Shaping a minibinder against the UPF0102 protein A2052_02450

A tyrosine in a loop beside an arginine marks one edge of the binding site on the UPF0102 protein A2052_02450. From there the site extends across a helix to a neighbouring strand and loops. A 67-residue helical minibinder was edited against this surface, with each round made on, and compared with, the current lead. All structures and outcomes came from computational prediction, and real binding may differ.

Target sequence: MDRAAIGKRGEIEAARFLESRGYKVLERNYRSRYGEIDLVARDGHTVVFIEVKTRGSDRFGTPLSSVDAKKQKKILLTSQFYIESNRLFDSDLRFDVVGIQINGGKLAFELVKNAFEATEG

Starting design: QIDLENLSISERFKLLREIIRYIMENPSSSSGEGSKEAKKPLIDKLRDAFLNPDDFDRFVDEFLRRR

Modelled complex:
């Protein structure tokens, strides 16, 4: 699989990976007037909002859990818009990151659960 | 426990969620109409304020006083 195909299909590959880990994918590329979320899924009873990142040789220079504050606010607002529109107020929320790394033509996946601390008390 | 002058993004988001939930579950807080459309302007203002910590903190303070 070449890099261009992975770039266009990163969300598809991430969704398959998450499903193999027991997630149930609910939405892809969910948008609001504030921004977008790559994937929305359930992990058991928890509603999970997922950012998909493709990582190259800079794996050690950019942690998967690192999302700048401006982007965090946009993701948080978009997630709240999803919760309100679908009446999921009682659901636990979580924000995960899926990294996709290409190693010699093979895809490697890394899942960072709870990558944003926005929902922990 | 919460320092309103130094709230983290996660603490502000927790407040945002709690206030939106309160508005959605409490019809009297929306002038007694109880419709989703009557609540939307207030919720929209709160979400827009979330983008600016100073605006958000003022909004929350005013909202809590008005209960």
């Amino acid at each position: 699989m070449d890099r261009a195909a992975i770039g266009k299909r990163g969300e598809i590959e991430a969704a398959r990976f998450l499903e193999s880990r027991g997630y149930k994918v609910l939405e892809r590329n969910y948008r609001s007037r504030y921004g977008e979320i790559d994937l929305v899924a359930r992990d058991g009873h928890t509603v999970v909002f997922i950012e998909v990142k493709t990582r190259g040789s800079d794996r050690f220079g950019t942690p998967l859990s690192s999302v700048d504050a401006k982007k965090q606010k946009k993701i948080l607002l978009t997630s709240q818009f999803y919760i309100e529109s679908n009446r999921l107020f009682d659901s636990d929320l979580r924000f995960d990151v899926v990294g996709i790394q290409i190693n010699g033509g093979k895809l490697a996946f890394e899942l960072v659960k709870n990558a944003f601390e926005a929902t922990e008390g | 426990q919460i320092d309103l002058e130094n709230l983290s993004i996660s603490e502000r988001f927790k407040l945002l969620r709690e206030i939106i939930r309160y508005i959605m579950e409490n019809p009297s807080s929306s002038s007694g109409e109880g419709s989703k459309e009557a609540k939307k302007p207030l919720i929209d203002k709160l979400r827009d304020a979330f983008l600016n910590p100073d605006d958000f903190d003022r909004f929350v303070d005013e909202f809590l006083r008005r209960r």

The first round changed S to Y at position 10 and F to L at position 13. These substitutions were predicted to reduce affinity greatly. On the binder's first helix, S10 had hydrogen bonded to the backbone of target E117, while F13 lay against target L76, F95 and A118. The variant could not be placed reliably. A smaller side chain may have underfilled that hydrophobic patch, or tyrosine may have crowded its neighbours.

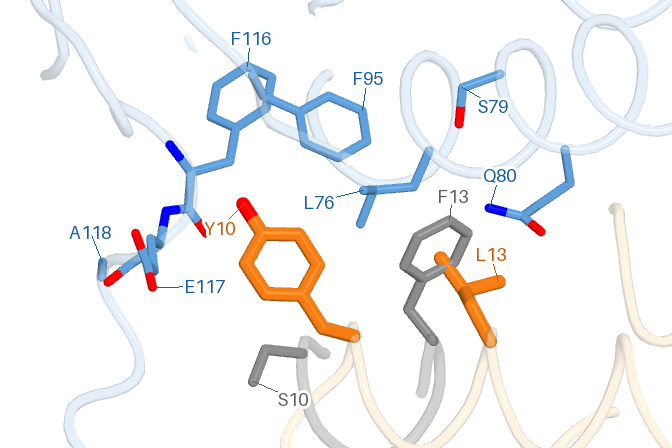
Binder edits F to L at position 13 and S to Y at position 10 near target L76, F95 and E117, with old side chains gray, new ones orange and target residues blue. The close-ups each come from a single predicted structure, whose polar contacts are dashed; only those that persist from model to model count as bonds in the text.

The next round changed F to W at position 13, I to R at position 43 and P to Y at position 53. The resulting binder was likely far looser than the current lead, and its pose was uncertain. Binder I43 and P53 had only grazed the target, so suspicion fell on tryptophan being too bulky beside target L76 and F95, although no edit was isolated.

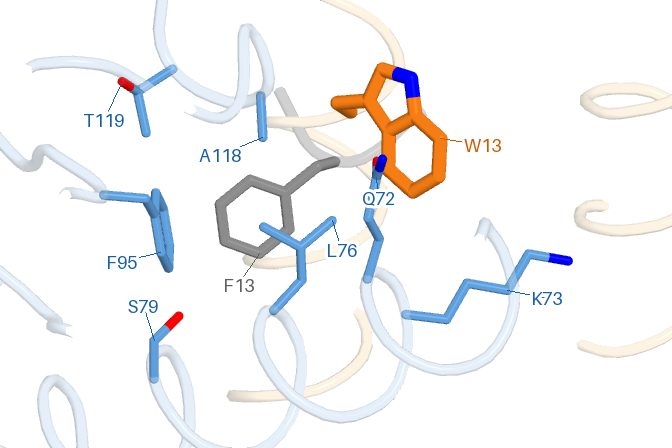
F to W at binder position 13, overlaid on the earlier pose, with target L76, F95 and A118.

Round three combined I to R at position 20, K to R at position 36 and F to H at position 50. Versus the current lead, this variant was probably much the weaker binder. Binder I20 had rested on target Q80 and E84, and F50, in the second helix, on target K73, L76 and L77. No dependable pose emerged, perhaps because both nonpolar contacts had been handed to polar side chains.

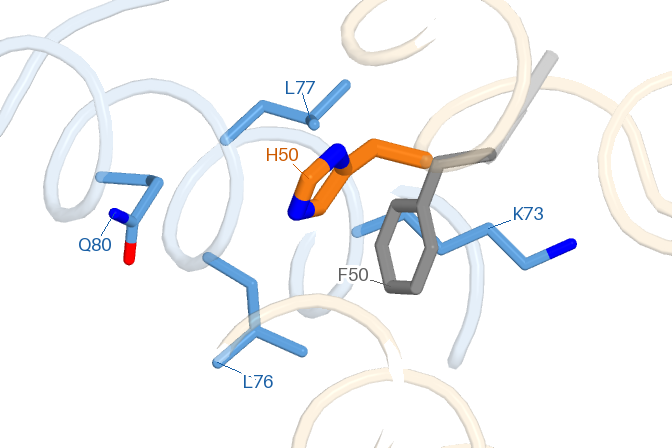
F to H at binder position 50, overlaid on the earlier pose, with target K73, L76 and L77.

Round four changed R to L at position 17 and R to K at position 21. The pair was predicted to enhance affinity and became the current lead. Binder R17 had touched target L93, whereas leucine settled against Q80 and I83 on the target helix, a plausible home for a compact nonpolar group. Binder K21 kept the salt bridge to target D90 and also met F89. Elsewhere, binder R47 gained a hydrogen bond to target Q80, while binder S10 lost its bond to E117.

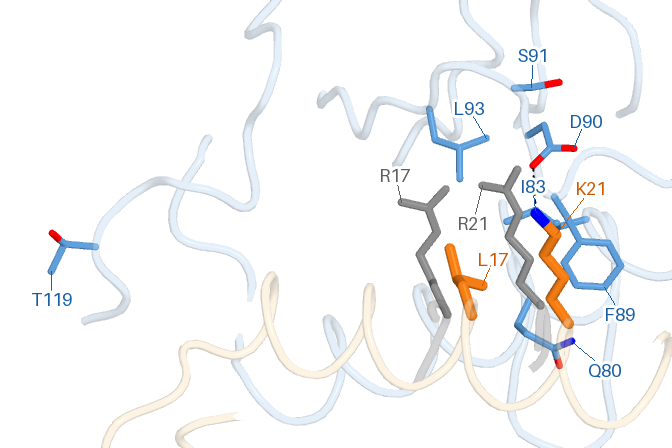
R to L at binder position 17 and R to K at position 21, with target Q80, I83, F89 and D90.

In round five, R to K at position 47 accompanied F to W at position 50. The binder was likely looser than the current lead. Lysine preserved the arginine's contacts, including the salt bridge to target E84. Tryptophan kept the packing of phenylalanine and hydrogen bonded to the backbone of target K73, but binder L51 lost its own backbone bond to K73. The larger ring may have displaced its neighbour.

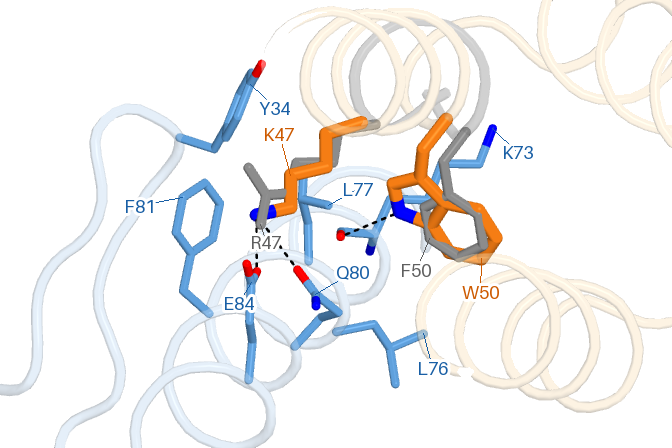
R to K at binder position 47 and F to W at position 50, with target Y34, K73, L77 and E84.

Round six made the edits K to R at position 21, M to L at position 24 and P to V at position 53. Against the current lead, this variant was probably the stronger binder, and it was carried forward. Binder M24 had hardly reached target E84, but leucine packed against both E84 and F89, perhaps extending the nonpolar face of the first helix. Binder positions 21 and 53 kept their contacts, and the credit could not be divided.

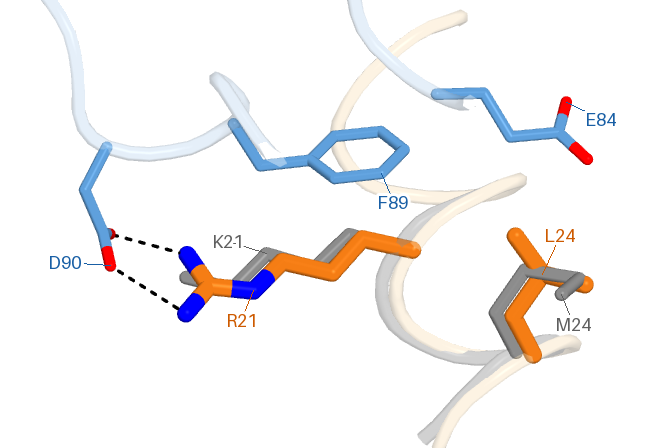
K to R at binder position 21 and M to L at position 24, with target E84, F89 and D90.

Round seven changed I to F at position 9, S to G at position 10 and L to E at position 16. A large drop in affinity was predicted, with no reliable pose. Binder I9 had fitted against target K73 and L76, and L16 against target Q80. Added bulk, a helix-weakening glycine and a partly buried charge were all possible causes.

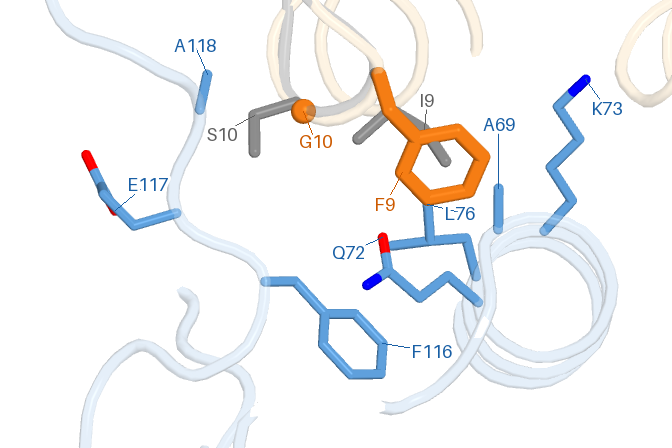
I to F at binder position 9 and S to G at position 10, overlaid on the earlier pose, with target K73, L76 and E117.

Round eight combined R to K at position 21, L to E at position 42 and D to N at position 61. The binder was likely looser than the current lead. Lysine still paired with target D90, and the other two positions made no stable contact with the target, so the interface did not explain the loss.

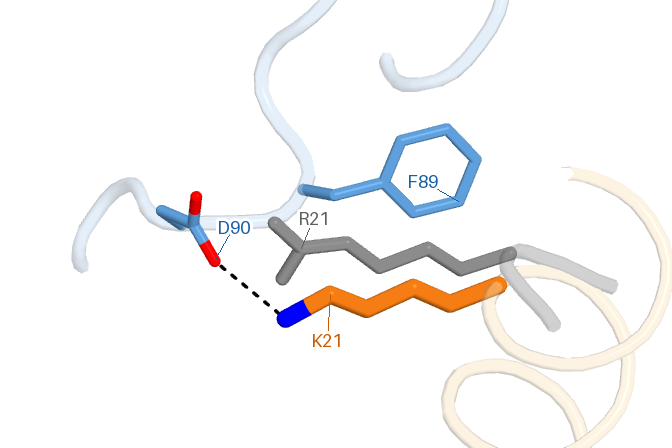
R to K at binder position 21, with target F89 and D90.

The ninth round changed L to W at position 16 and L to T at position 17. Relative to the current lead, the variant was probably a far weaker binder, and its placement was unresolved. Both leucines had covered target Q80, with L17 also reaching I83. Tryptophan may have been too large there, while threonine offered less nonpolar surface and is less suited to a helix.

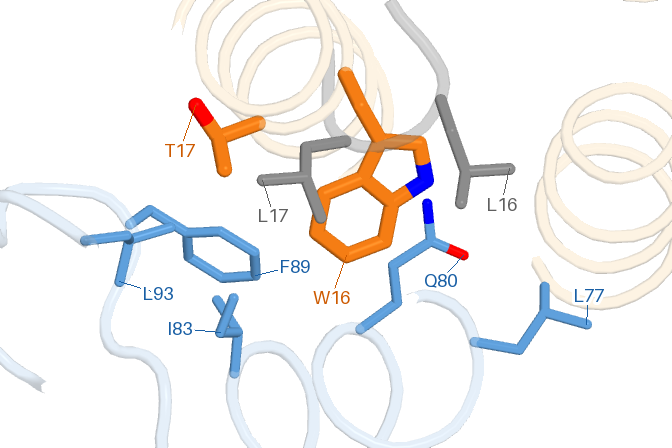
L to W at binder position 16 and L to T at position 17, with target L77, Q80 and I83.

Round ten changed I to H at position 9 and N to S at position 52. These substitutions were expected to reduce affinity sharply and left no trustworthy pose. Binder N52, in a loop, had only brushed target K73. The likelier cause was a polar ring replacing the isoleucine against target K73 and L76.

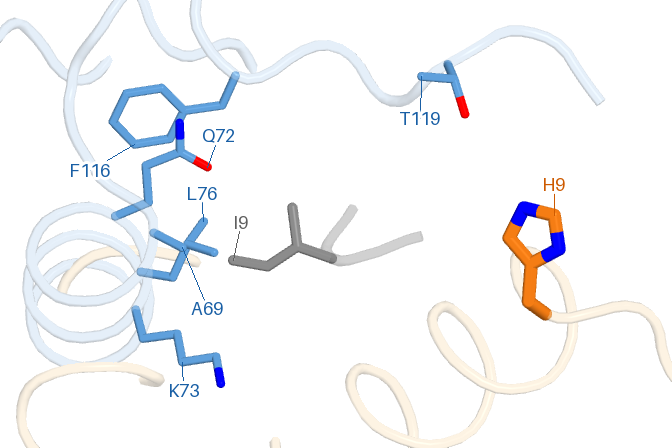
I to H at binder position 9, overlaid on the earlier pose, with target Q72, K73 and L76.

Round eleven introduced I to S at position 20, R to K at position 21 and L to Y at position 51. This binder was likely looser than the current lead. Serine hydrogen bonded to target Q80, where isoleucine had packed, and lysine retained the bridge to D90. Tyrosine kept the leucine's contacts with target Y34, L77 and K73 and added a bond to the Y34 backbone. The new hydrogen bonds may not have repaid the cost of removing polar groups from water.

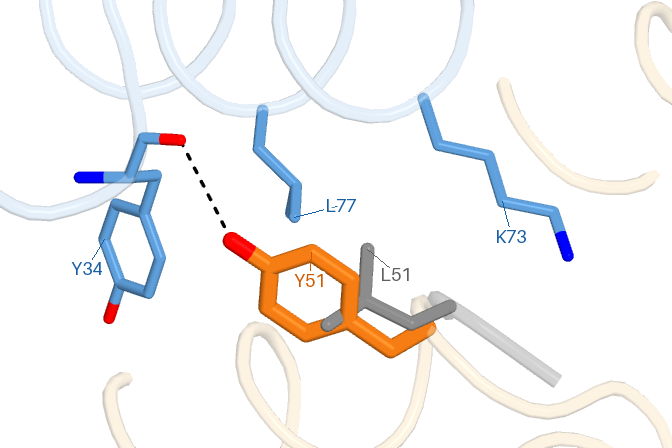
L to Y at binder position 51, with target Y34, K73 and L77.

Round twelve changed I to T at position 20, S to E at position 28 and R to Y at position 47. Compared with the current lead, it probably gave a much weaker binder. Threonine hydrogen bonded to target Q80, and binder position 28 stayed clear of the target. Tyrosine still lay against target Y34, L77 and F81, but replaced the salt bridge to E84 with a hydrogen bond, suggesting that positive charge mattered there.

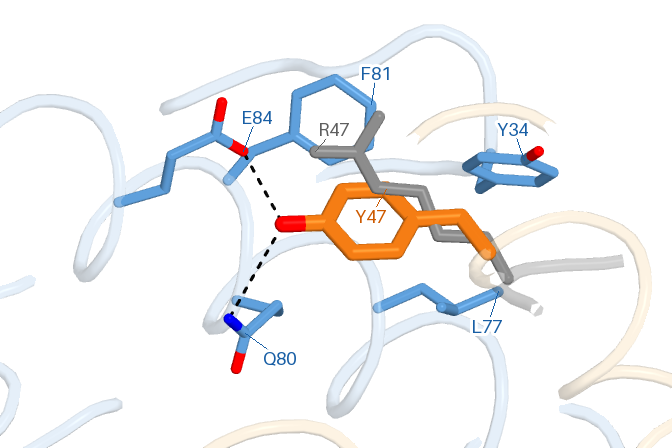
R to Y at binder position 47, with target Y34, F81 and E84.

Round thirteen paired F to V at position 13 with D to T at position 48. The substitutions were predicted to lower affinity greatly, and the pose became uncertain. Valine was probably too short to span target L76 and F95. Threonine also removed the charge of binder D48, which had formed a salt bridge with target R33 and a hydrogen bond with Y34.

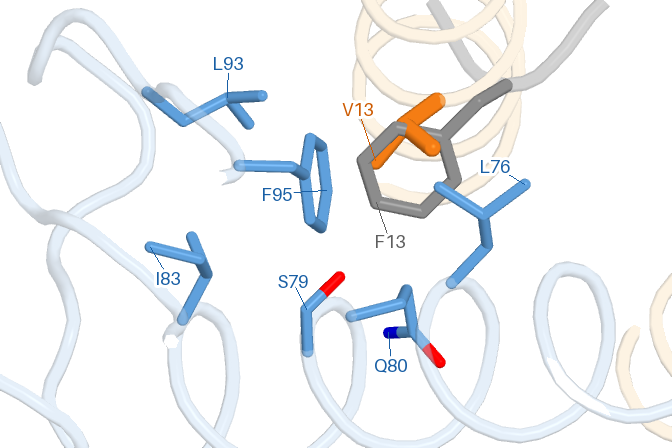
F to V at binder position 13, with target L76, L93 and F95.

Round fourteen changed D to Q at position 48 and F to Q at position 50. The binder was likely far looser than the current lead and could not be positioned with confidence. Neutral, polar glutamine could presumably replace neither the charge facing target R33 nor the ring covering target L76 and L77.

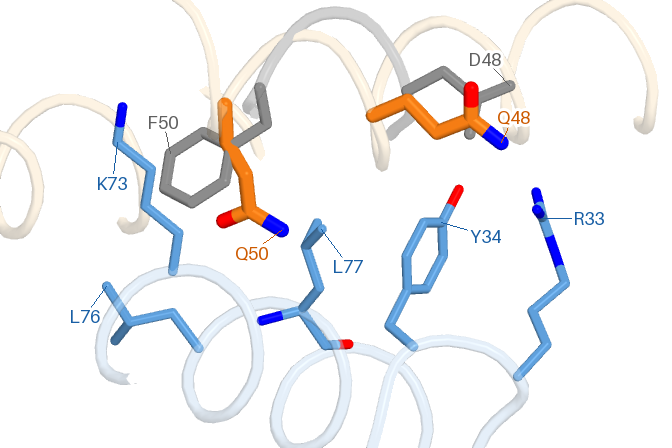
D to Q at binder position 48 and F to Q at position 50, overlaid on the earlier pose, with target R33, Y34, L76 and L77.

Round fifteen combined F to V at position 13, R to H at position 21 and R to V at position 47. Versus the current lead, this was probably a far weaker binder, again without a settled pose. It gave up the ring against target L76 and F95 along with the arginines paired with D90 and E84, and any of these losses could have contributed.

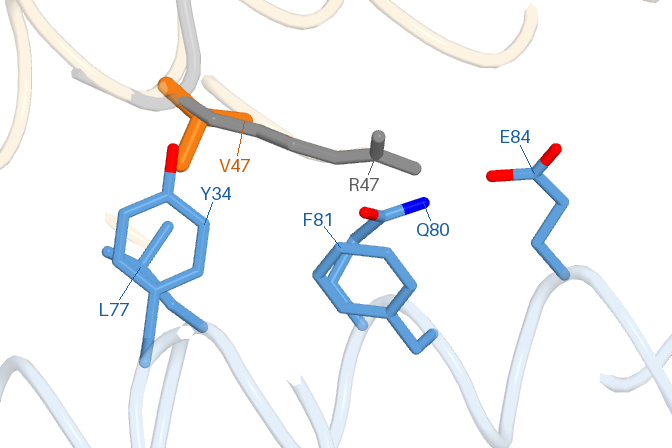
R to V at binder position 47, overlaid on the earlier pose, with target Y34, F81 and E84.

Round sixteen changed S to M at position 10 and R to S at position 66. The substitutions were predicted to enhance affinity, and the variant became the current lead. Serine had scarcely met target F116 and E117, whereas methionine packed against both and reached L76 and F95. Its flexible nonpolar chain apparently filled space beside binder F13. Binder position 66 lay away from the interface, making methionine the likelier source of the gain.

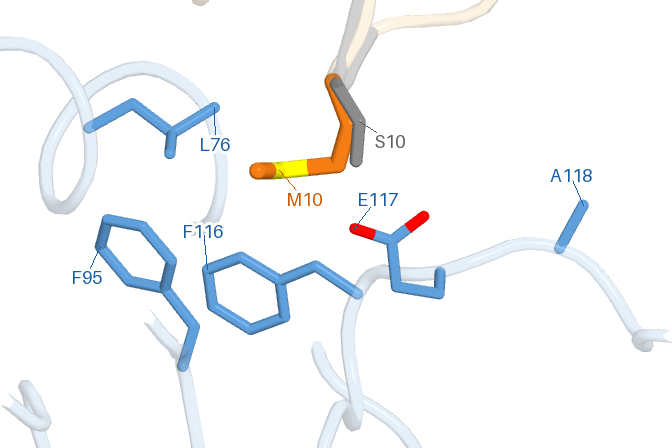
S to M at binder position 10, with target L76, F95, F116 and E117.

Round seventeen changed R to K at position 21 and G to K at position 34. The binder was likely on par with the current lead, which was retained. Lysine at binder position 21 maintained the contacts with target F89 and D90, while the edited binder loop made no steady contact. Either basic residue thus seemed adequate, pointing to the other edits as causes of the losses in rounds eight and eleven.

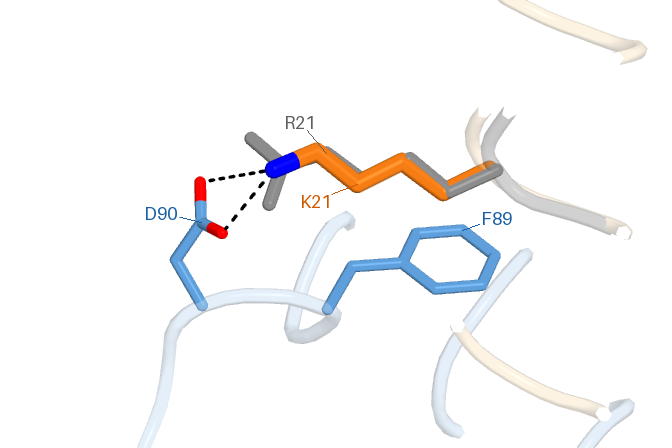
R to K at binder position 21, with target F89 and D90.

Round eighteen changed M to S at position 10, L to R at position 17 and V to P at position 53. Against the current lead, the variant was probably much the weaker binder. Serine abandoned the hydrophobic patch. Arginine left target Q80 and I83 to touch L93 and hydrogen bond to the backbone of F89 and S91, while binder R47 lost its bond to Q80. This joint return to starting residues supported the value of nonpolar packing at binder positions 10 and 17.

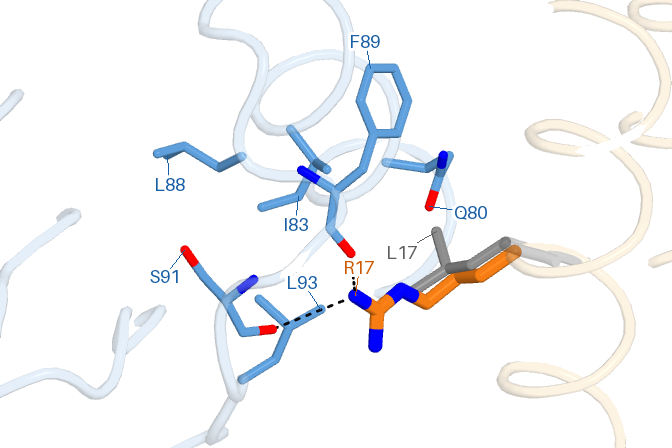
L to R at binder position 17, with target Q80, I83, F89, S91 and L93.

The best design came from round sixteen. It had a confidently modelled interface and was predicted to bind far better than the start. It carried S to M at position 10, R to L at position 17, M to L at position 24, P to V at position 53 and R to S at position 66.

Final design: QIDLENLSIMERFKLLLEIIRYILENPSSSSGEGSKEAKKPLIDKLRDAFLNVDDFDRFVDEFLRSR

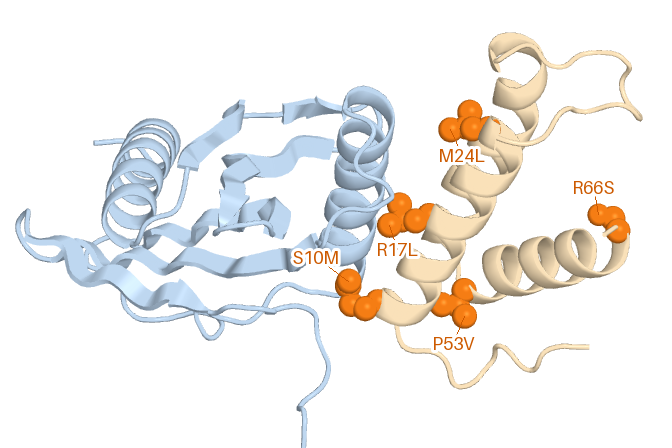
The final complex, with the target pale blue, the binder pale orange and side chains that differ from the start as orange spheres.

The predictions favored a continuous nonpolar face on the binder's first helix: I9, M10 and F13 around target L76, the latter two reaching F95, then L16, L17 and I20 over target Q80, and L24 against F89. On the second helix they favored F50 and L51 over target L77. Around this core, the preferred designs placed a basic residue at position 21 for target D90, arginine at position 47 for E84, and aspartates at positions 44 and 48 by target R33 and Y34. Although edits were always tested in groups, the predictions argued against resizing either phenylalanine, putting polar groups in the core, or trading packing and salt bridges for extra hydrogen bonds.